# Side-chain replacements in a minibinder against ThiS

The binder covered a surface of the thiamine biosynthesis protein ThiS made up of its C-terminal strand, the glycine-rich tail beyond it and a neighbouring strand. The first strand of the 87-residue binder paired with the target's backbone, while its second helix lay across the adjoining face. All structures and binding outcomes here were computed, and none was measured.

Target sequence: MNLRVNGKDVELPGPISLLDYIARLGVDPLAVAVELNGEIVARESYTERTLNEGDRLEIVRMVGGGRR

Starting binder: SPSPEARRMVRQIARFLKRMRGGGPRTRARFIVEEEEEEPVTLEAEIPEGASPEDIQQVIAMLIMLKRMFPKELKELIRMLKRLLSQ

A model of the two together, with the target as the first chain:
């Protein structure tokens, strides 16, 4: 399965939820935002969205700040 | 020089960051906007320690939009944003 993530081709074994993909990257899901195929995806929807063949994903993440 | 539309979006992002509320002192955060280059394009900003995930995601969503709409101007727009935040 091939995705386009941040302008780069990414190959995965098969369909994966958006939340599981974010977890695989090792980033804090509370400190990211994701645009899937031109749509900003709310954090509450990460488990509901499945990444499929040909999907386009833009991810920006925050490090530091907002934590104790 | 960035377009009027791009400058307007940068000012909106700056205003949102300056008005962001939460408990605790402001702490330094780093937003990684572009990772494809030898040097990543990052924005450093002070946000409240208790800033909500919703506000954090809103800022990031605005940065994604800036990157998508004005990819060739991104570095200049981030520099402008940094200047506005330092005022």
């Amino acid at each position: 399965m091939n995705l386009r993530v941040n302008g780069k081709d990414v190959e995965l074994p098969g369909p994966i939820s958006l939340l599981d993909y974010i977890a695989r990257l090792g980033v804090d899901p509370l400190a990211v935002a994701v645009e899937l195929n031109g749509e900003i995806v709310a954090r509450e929807s990460y488990t509901e969205r499945t990444l499929n063949e040909g999907d386009r994903l833009e991810i920006v993440r925050m490090v530091g700040g907002g934590r104790r | 020089s960035p377009s009027p539309e791009a400058r307007r979006m940068v000012r909106q992002i700056a205003r949102f960051l300056k008005r962001m509320r939460g408990g605790g002192p402001r702490t330094r955060a780093r937003f990684i906007v572009e990772e494809e280059e030898e040097e990543p394009v990052t924005l450093e900003a002070e946000i409240p320690e208790g800033a909500s995930p919703e506000d954090i995601q809103q800022v990031i969503a605005m940065l994604i939009m800036l990157k998508r709409m004005f990819p060739k101007e991104l570095k200049e727009l981030i520099r402008m944003l940094k200047r506005l935040l330092s005022q």

## 1. Gln57Trp

Gln57Trp made predicted binding stronger than in the starting design. On the binder's second helix, the glutamine had hydrogen-bonded to the backbone of target Val32. Tryptophan instead bonded to the backbone of target Val41 and lay against Ala33, Ile40 and Ala42, probably gaining by covering nonpolar surface while still donating a hydrogen bond. It was carried forward.

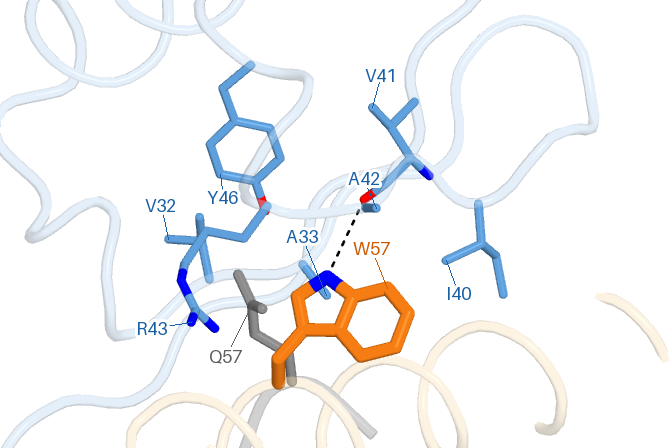
Gln57Trp near target Val32, Ala33, Ile40, Val41 and Ala42, with the old side chain gray, the new one orange and target residues blue. Only one of the repeated predictions is pictured each time, with dashes for its possible hydrogen bonds; the description keeps to bonds found in a majority of the models.

## 2. Ala29Ile

Ala29Ile was judged strongly unfavorable for predicted binding. The alanine, in the binder's first strand, had rested against target Met62. The variant could not be placed reliably on the target, so crowding by the branched side chain is only a guess.

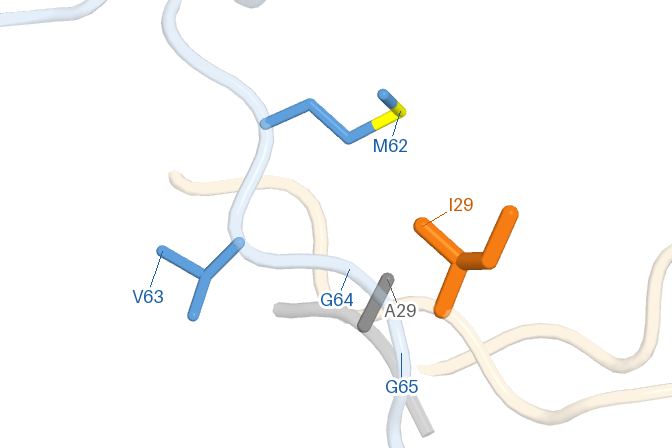
Ala29Ile beside target Met62, Val63, Gly64 and Gly65.

## 3. Pro53Val/Ile56Tyr

For Pro53Val/Ile56Tyr, the prediction was a large loss of affinity. In the binder's second helix, Pro53 had touched target Leu30 and made a backbone hydrogen bond to Arg43, while Ile56 had met target Met62. No dependable complex emerged, and either replacement could have been responsible.

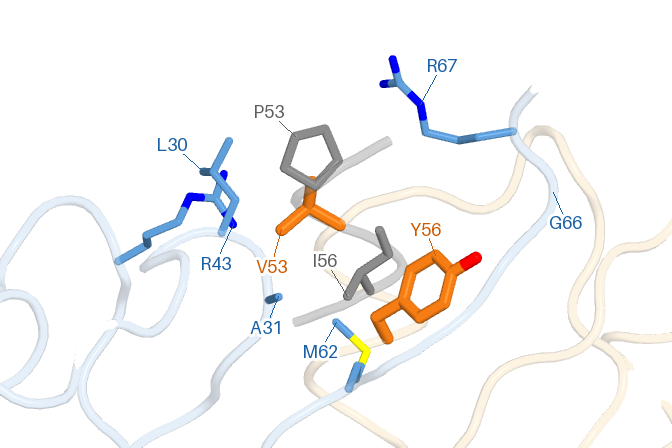
Pro53Val/Ile56Tyr with target Leu30, Ala31, Arg43 and Met62.

## 4. Arg30Glu/Glu35Gln

The Arg30Glu/Glu35Gln form was predicted to grip the target more tightly. Binder position 30 kept its backbone pairing with target Val63. Loop position 35 gave up a salt bridge to target Arg61 and only grazed Asn6 and Lys8. Meanwhile, binder Val33 reached target Val60, binder Glu34 met target Asn6, and binder Glu36 paired with target Arg4. The loop may have settled more comfortably, though neither replacement could be credited alone. Both were kept.

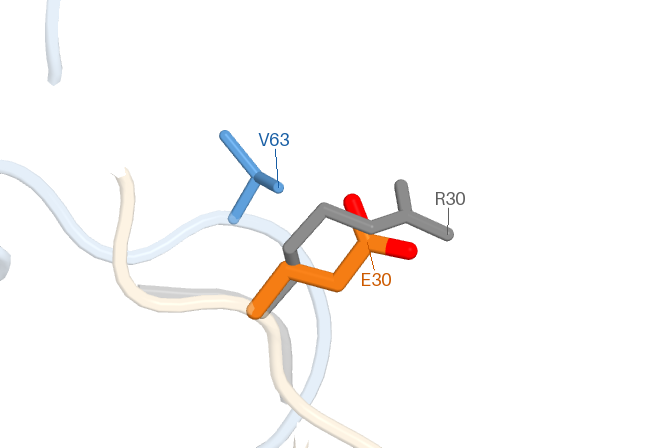
Arg30Glu beside target Val63.

## 5. Thr27Arg/Ala29Gln

With Thr27Arg/Ala29Gln in place, the binder was predicted to underperform the best design so far. Its Thr27 had brushed target Gly65 and Gly66, whereas arginine found no lasting partner. Gln29 still met target Met62 and added a hydrogen bond to the Gly64 backbone, but binder Ile47 lost target Gly65. Longer side chains may have disturbed the fit along the tail.

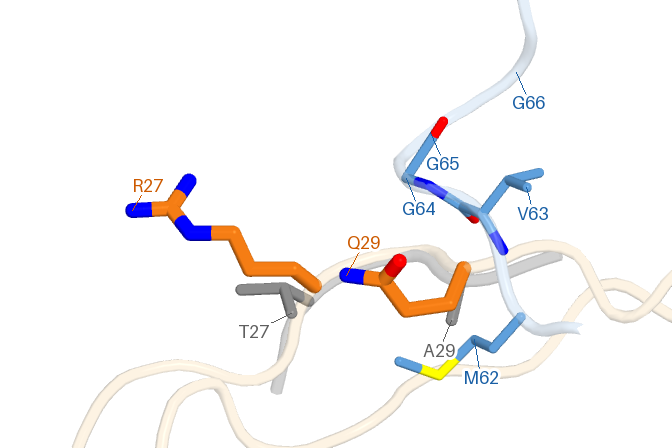
Thr27Arg/Ala29Gln alongside target Met62 through Gly66.

## 6. Glu34Ser/Gly50Asp

Glu34Ser/Gly50Asp made modelled binding much weaker. In the binder's loops, Ser34 kept the contact with target Asn6 and added a hydrogen bond, while Asp50 lost the glycine's faint contact with target Arg67. Binder Ile47 also came away from target Met62 and Gly65, which may have cost more than the new bond repaid.

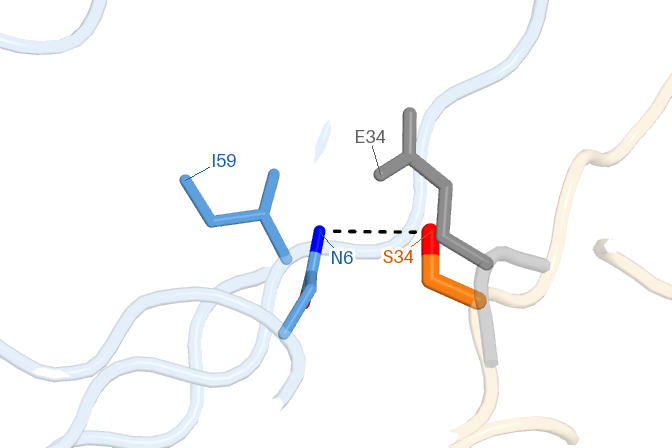
Glu34Ser near target Asn6 and Ile59.

## 7. Glu36Val/Lys67Glu

Glu36Val/Lys67Glu came out as strongly unfavorable in the prediction, with no trustworthy binding arrangement. Binder Glu36 had formed a salt bridge with target Arg4, and binder Lys67, on the second helix, with target Glu58. Valine cannot pair with a charge, and Glu67 would face another acid, so either change could plausibly have hurt.

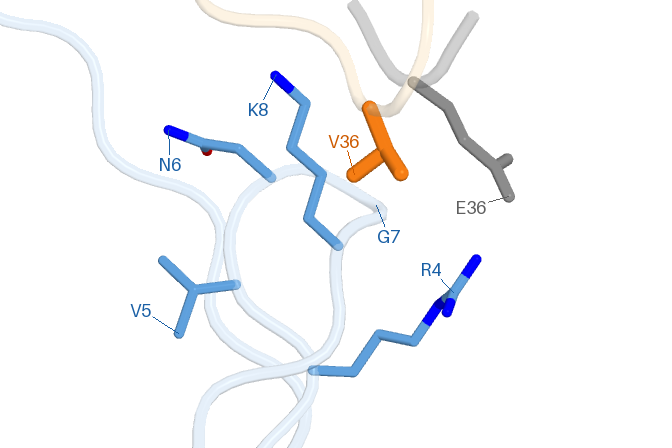
Glu36Val near target Arg4 through Lys8, with the variant laid onto the earlier design's pose.

## 8. Glu34Tyr

The predicted result of Glu34Tyr was a steep drop in affinity. The binder's glutamate had lain against target Asn6, and the tyrosine variant had no well-defined position on the target. The loop may need the acid or lack room for a ring, but the contacts did not settle this.

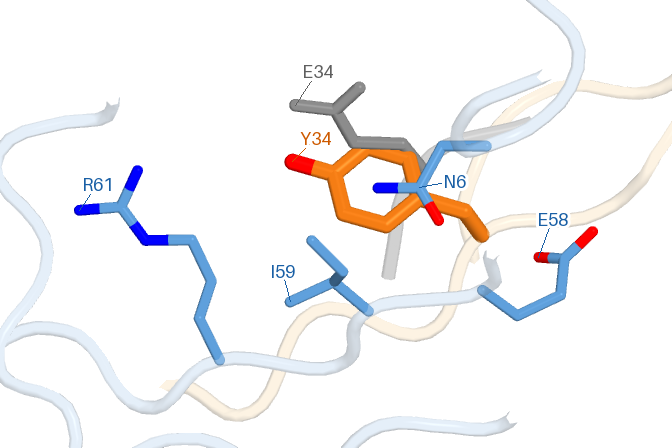
Glu34Tyr with target Asn6, Glu58, Ile59 and Arg61.

## 9. Pro53Lys

The Pro53Lys form was expected to hold the target far less tightly, and no reliable complex was obtained. Proline had rested on target Leu30. As valine had also fared badly, albeit in a pair, the compact ring and its restraint on the binder's helix may both have mattered.

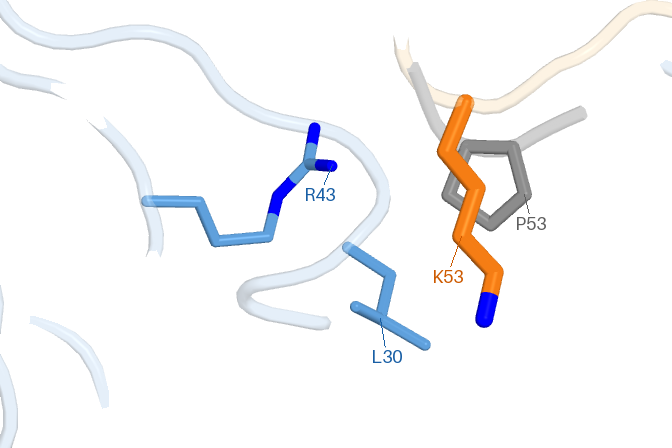
Pro53Lys near target Leu30 and Arg43.

## 10. Ile60Ala

With Ile60Ala, the binder outperformed the best design so far by a wide predicted margin. The isoleucine, on the second helix, had touched target Val32, Ala33, Val60 and Arg61, and alanine retained only Ala33 and Val60. However, binder Ile56 now reached target Ala31, and binder Leu63 reached target Val60. Removing bulk probably let the helix seat better, even though binder Glu54 came near the like-charged target Glu44. Ala60 was carried forward.

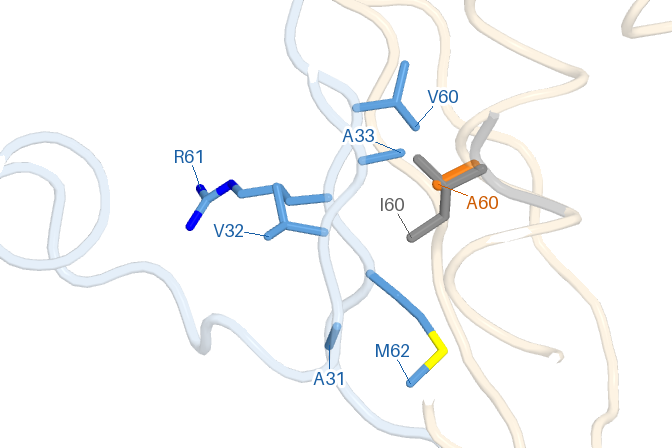
Ile60Ala facing target Val32, Ala33, Val60 and Arg61.

## 11. Val33Ala

Val33Ala made computed binding much weaker. In the binder's first strand, valine had pressed against target Val60, while alanine only skimmed Ile59 and Val60. The lost nonpolar packing apparently outweighed a new salt bridge from binder Glu34 to target Arg61 and a backbone bond from binder Glu36 to target Asn6.

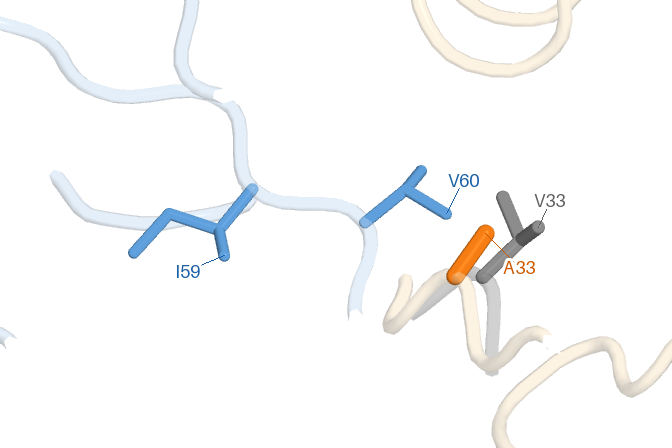
Val33Ala beside target Ile59 and Val60.

## 12. Ile56Leu/Trp57Gln

Ile56Leu/Trp57Gln was assessed as highly unfavorable for predicted binding. Binder Leu56 kept target Met62 but lost Ala31. Gln57 returned to the backbone of target Val32 and still touched Arg43, giving up the tryptophan's contacts with Ala33, Ile40, Val41 and Ala42. This agreed with the first variant, although the leucine may have shared the blame.

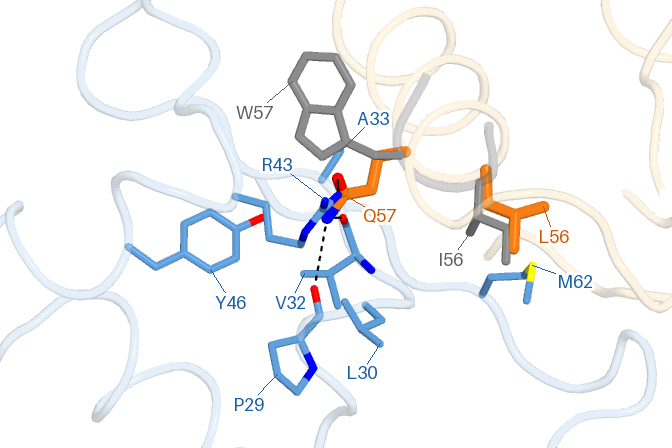
Ile56Leu/Trp57Gln with target Val32, Ala33, Arg43 and Met62.

## 13. Glu34Val/Ile56Leu

For Glu34Val/Ile56Leu, the forecast was a large loss of affinity. Binder Val34 still touched target Asn6. Binder Leu56 stayed on target Met62 but traded Ala31 for Gly66, and binder Trp57 lost its bond to target Val41. Isoleucine's branching may have positioned the helix better, but Ile56Leu was never tested alone.

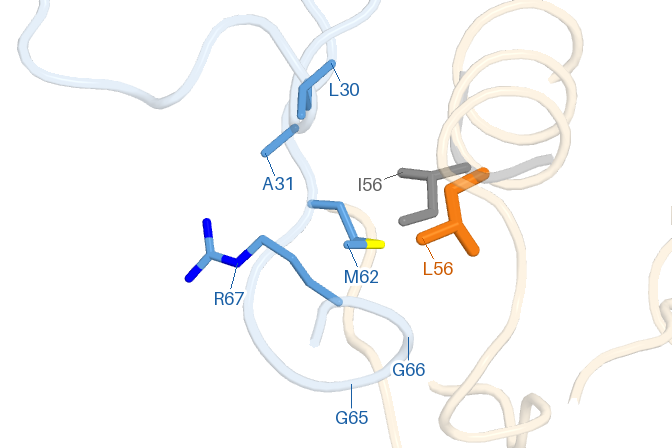
Ile56Leu near target Ala31, Met62 and Gly66.

## 14. Ile47Gln

The Ile47Gln form was predicted to grip much more loosely. From the binder's second strand, isoleucine had covered target Met62 and Gly65, which the polar glutamine hardly reached. Binder Trp57 lost its bond to target Val41, and binder Ala61 left target Ile40, suggesting that Ile47 helped hold the wider interface in position.

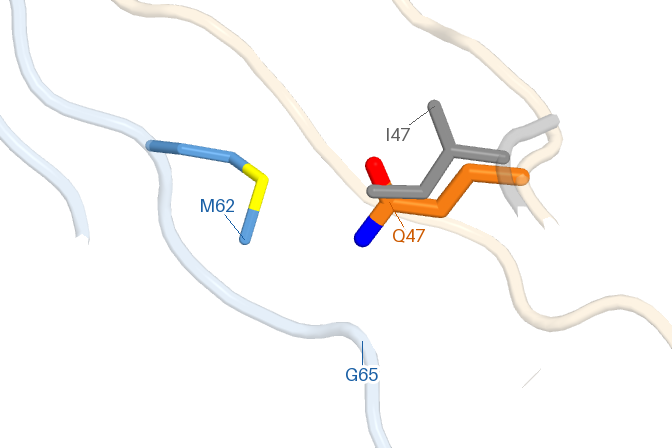
Ile47Gln beside target Met62 and Gly65.

## 15. Phe31Val

With Phe31Val in place, predicted binding fell far below that of the best design so far. The ring, on the binder's first strand, had spanned target Val60 and Met62, but valine reached only Met62. Binder Ile32, Ile47 and Ile64 also lost contacts, as might be expected if the smaller residue left a gap in the hydrophobic centre.

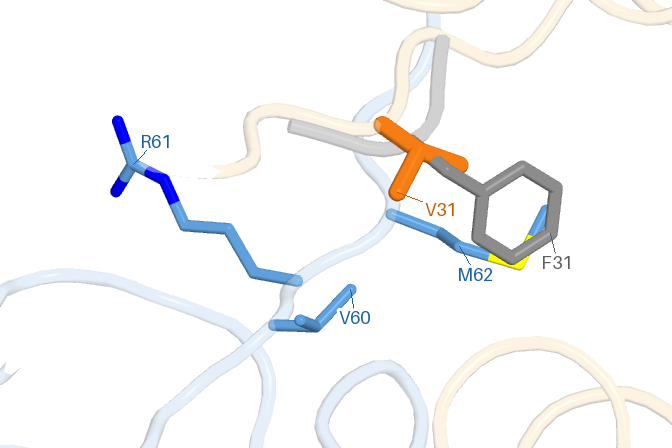
Phe31Val with target Val60, Arg61 and Met62.

## 16. Val33Ile/Glu49Arg

Val33Ile/Glu49Arg left predicted binding about the same. Binder Ile33 met target Val60 as valine had, and binder position 49, in the second strand, stayed at the fringe of target Gly65 and Gly66 despite its reversed charge. Both changes seemed tolerated, but neither was kept.

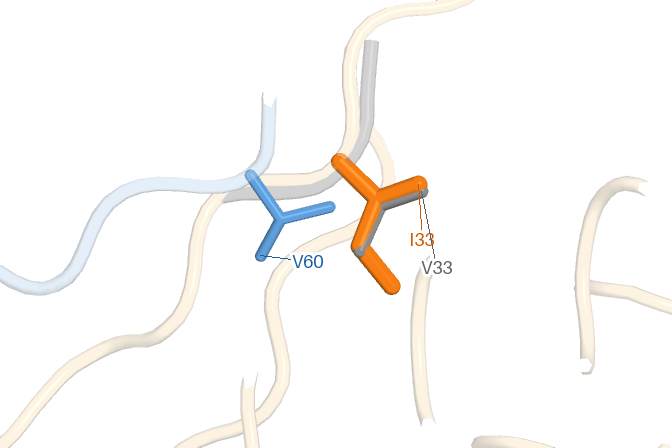
Val33Ile against target Val60.

## 17. Glu36Phe/Glu49Ser

The computed verdict on Glu36Phe/Glu49Ser was strongly unfavorable. Binder Phe36 exchanged the salt bridge to target Arg4 for packing against Asn6 and Lys8, and binder Ser49 touched target Gly66. Binder Ile32, Val33 and Glu34 lost contact with target Val63, Val60 and Asn6, respectively. The ring may have displaced the loop and adjoining strand, though its effect was not isolated.

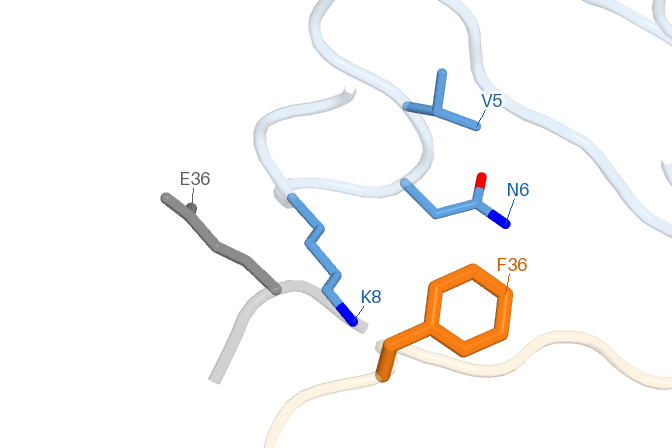
Glu36Phe near target Val5, Asn6 and Lys8, with the old binder laid onto the new pose.

## 18. Ile32Glu

Ile32Glu brought a large predicted loss of affinity. The binder's strand kept its backbone bond to target Arg61, and glutamate added a salt bridge to that residue. However, the isoleucine's packing against target Arg61 and Val63 disappeared, as did the backbone bond between binder Arg28 and target Gly65. Nonpolar cover seemed more valuable here than a charge pair.

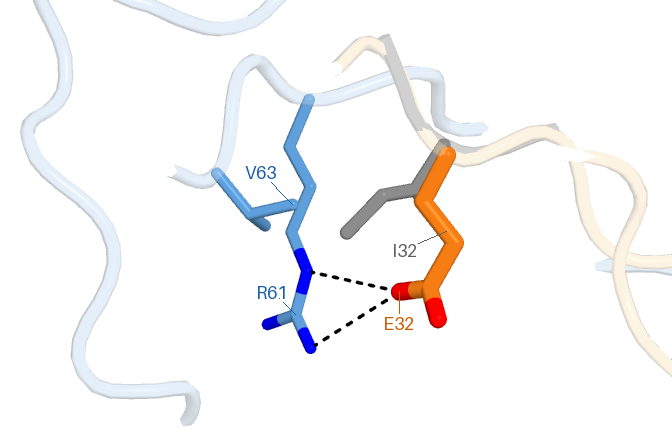
Ile32Glu beside target Arg61 and Val63.

## 19. Phe31Tyr/Glu36Ala

The Phe31Tyr/Glu36Ala form was modelled as gripping less tightly. Binder Tyr31 still spanned target Val60 and Met62, while binder Ala36 kept target Gly7 but lost the Arg4 salt bridge. Binder Glu34 gained polar bonds to target Asn6 and Arg61, but binder Trp57 and Ala61 lost their links to target Val41 and Ile40. The missing charge or the added hydroxyl could have been responsible.

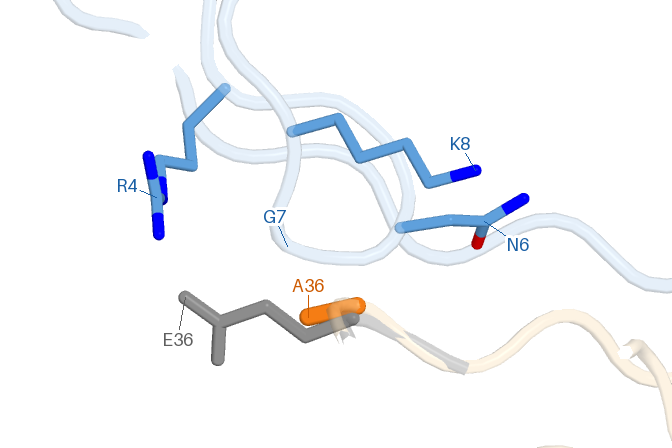
Glu36Ala with target Arg4, Asn6, Gly7 and Lys8.

## What the predictions favor against ThiS

The best design overall was variant 10, carrying Arg30Glu/Glu35Gln/Gln57Trp/Ile60Ala. Its interface was modelled with confidence, and its predicted binding was far better than that of the starting design.

Final binder: SPSPEARRMVRQIARFLKRMRGGGPRTRAEFIVEQEEEEPVTLEAEIPEGASPEDIWQVAAMLIMLKRMFPKELKELIRMLKRLLSQ

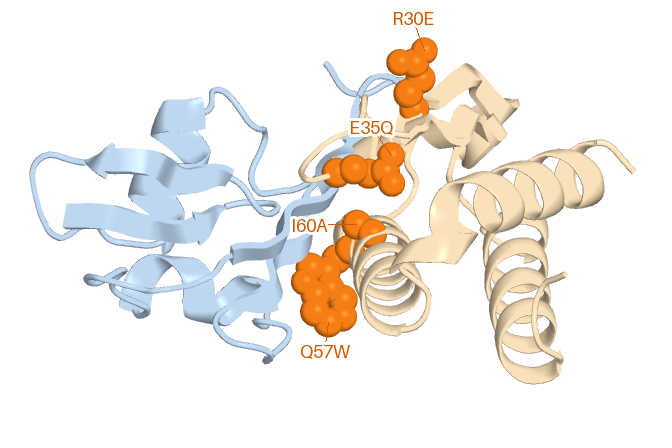
The whole final complex, with the target pale blue, the binder pale orange and side chains that differ from the start shown as orange spheres.

The predictions favored a strand pairing binder residues 28, 30 and 32 with the backbone of target Gly65, Val63 and Arg61. Around the target's hydrophobic stretch from Val60 to Val63, they favored a small binder residue at 29, phenylalanine at 31, isoleucine at 32 and 47, and valine or possibly isoleucine at 33.

On the binder's helix, the preferred combination was tryptophan at 57, covering target Ala33, Ile40 and Ala42, with alanine at 60. Pro53 and Ile56 were best left alone, and Ile64 supplied broad packing, although it was never varied.

At the edges, the models favored keeping binder Glu34 by target Asn6, and the salt bridges from binder Glu36 to target Arg4 and binder Lys67 to target Glu58. The evidence for those bridges came only from paired replacements.

The changes to avoid were extra bulk at binder position 29, smaller side chains at 31 or 33, and polar ones at 32 or 47. Added hydrogen bonds, or a salt bridge to target Arg61, did not rescue predicted binding when nonpolar packing was lost.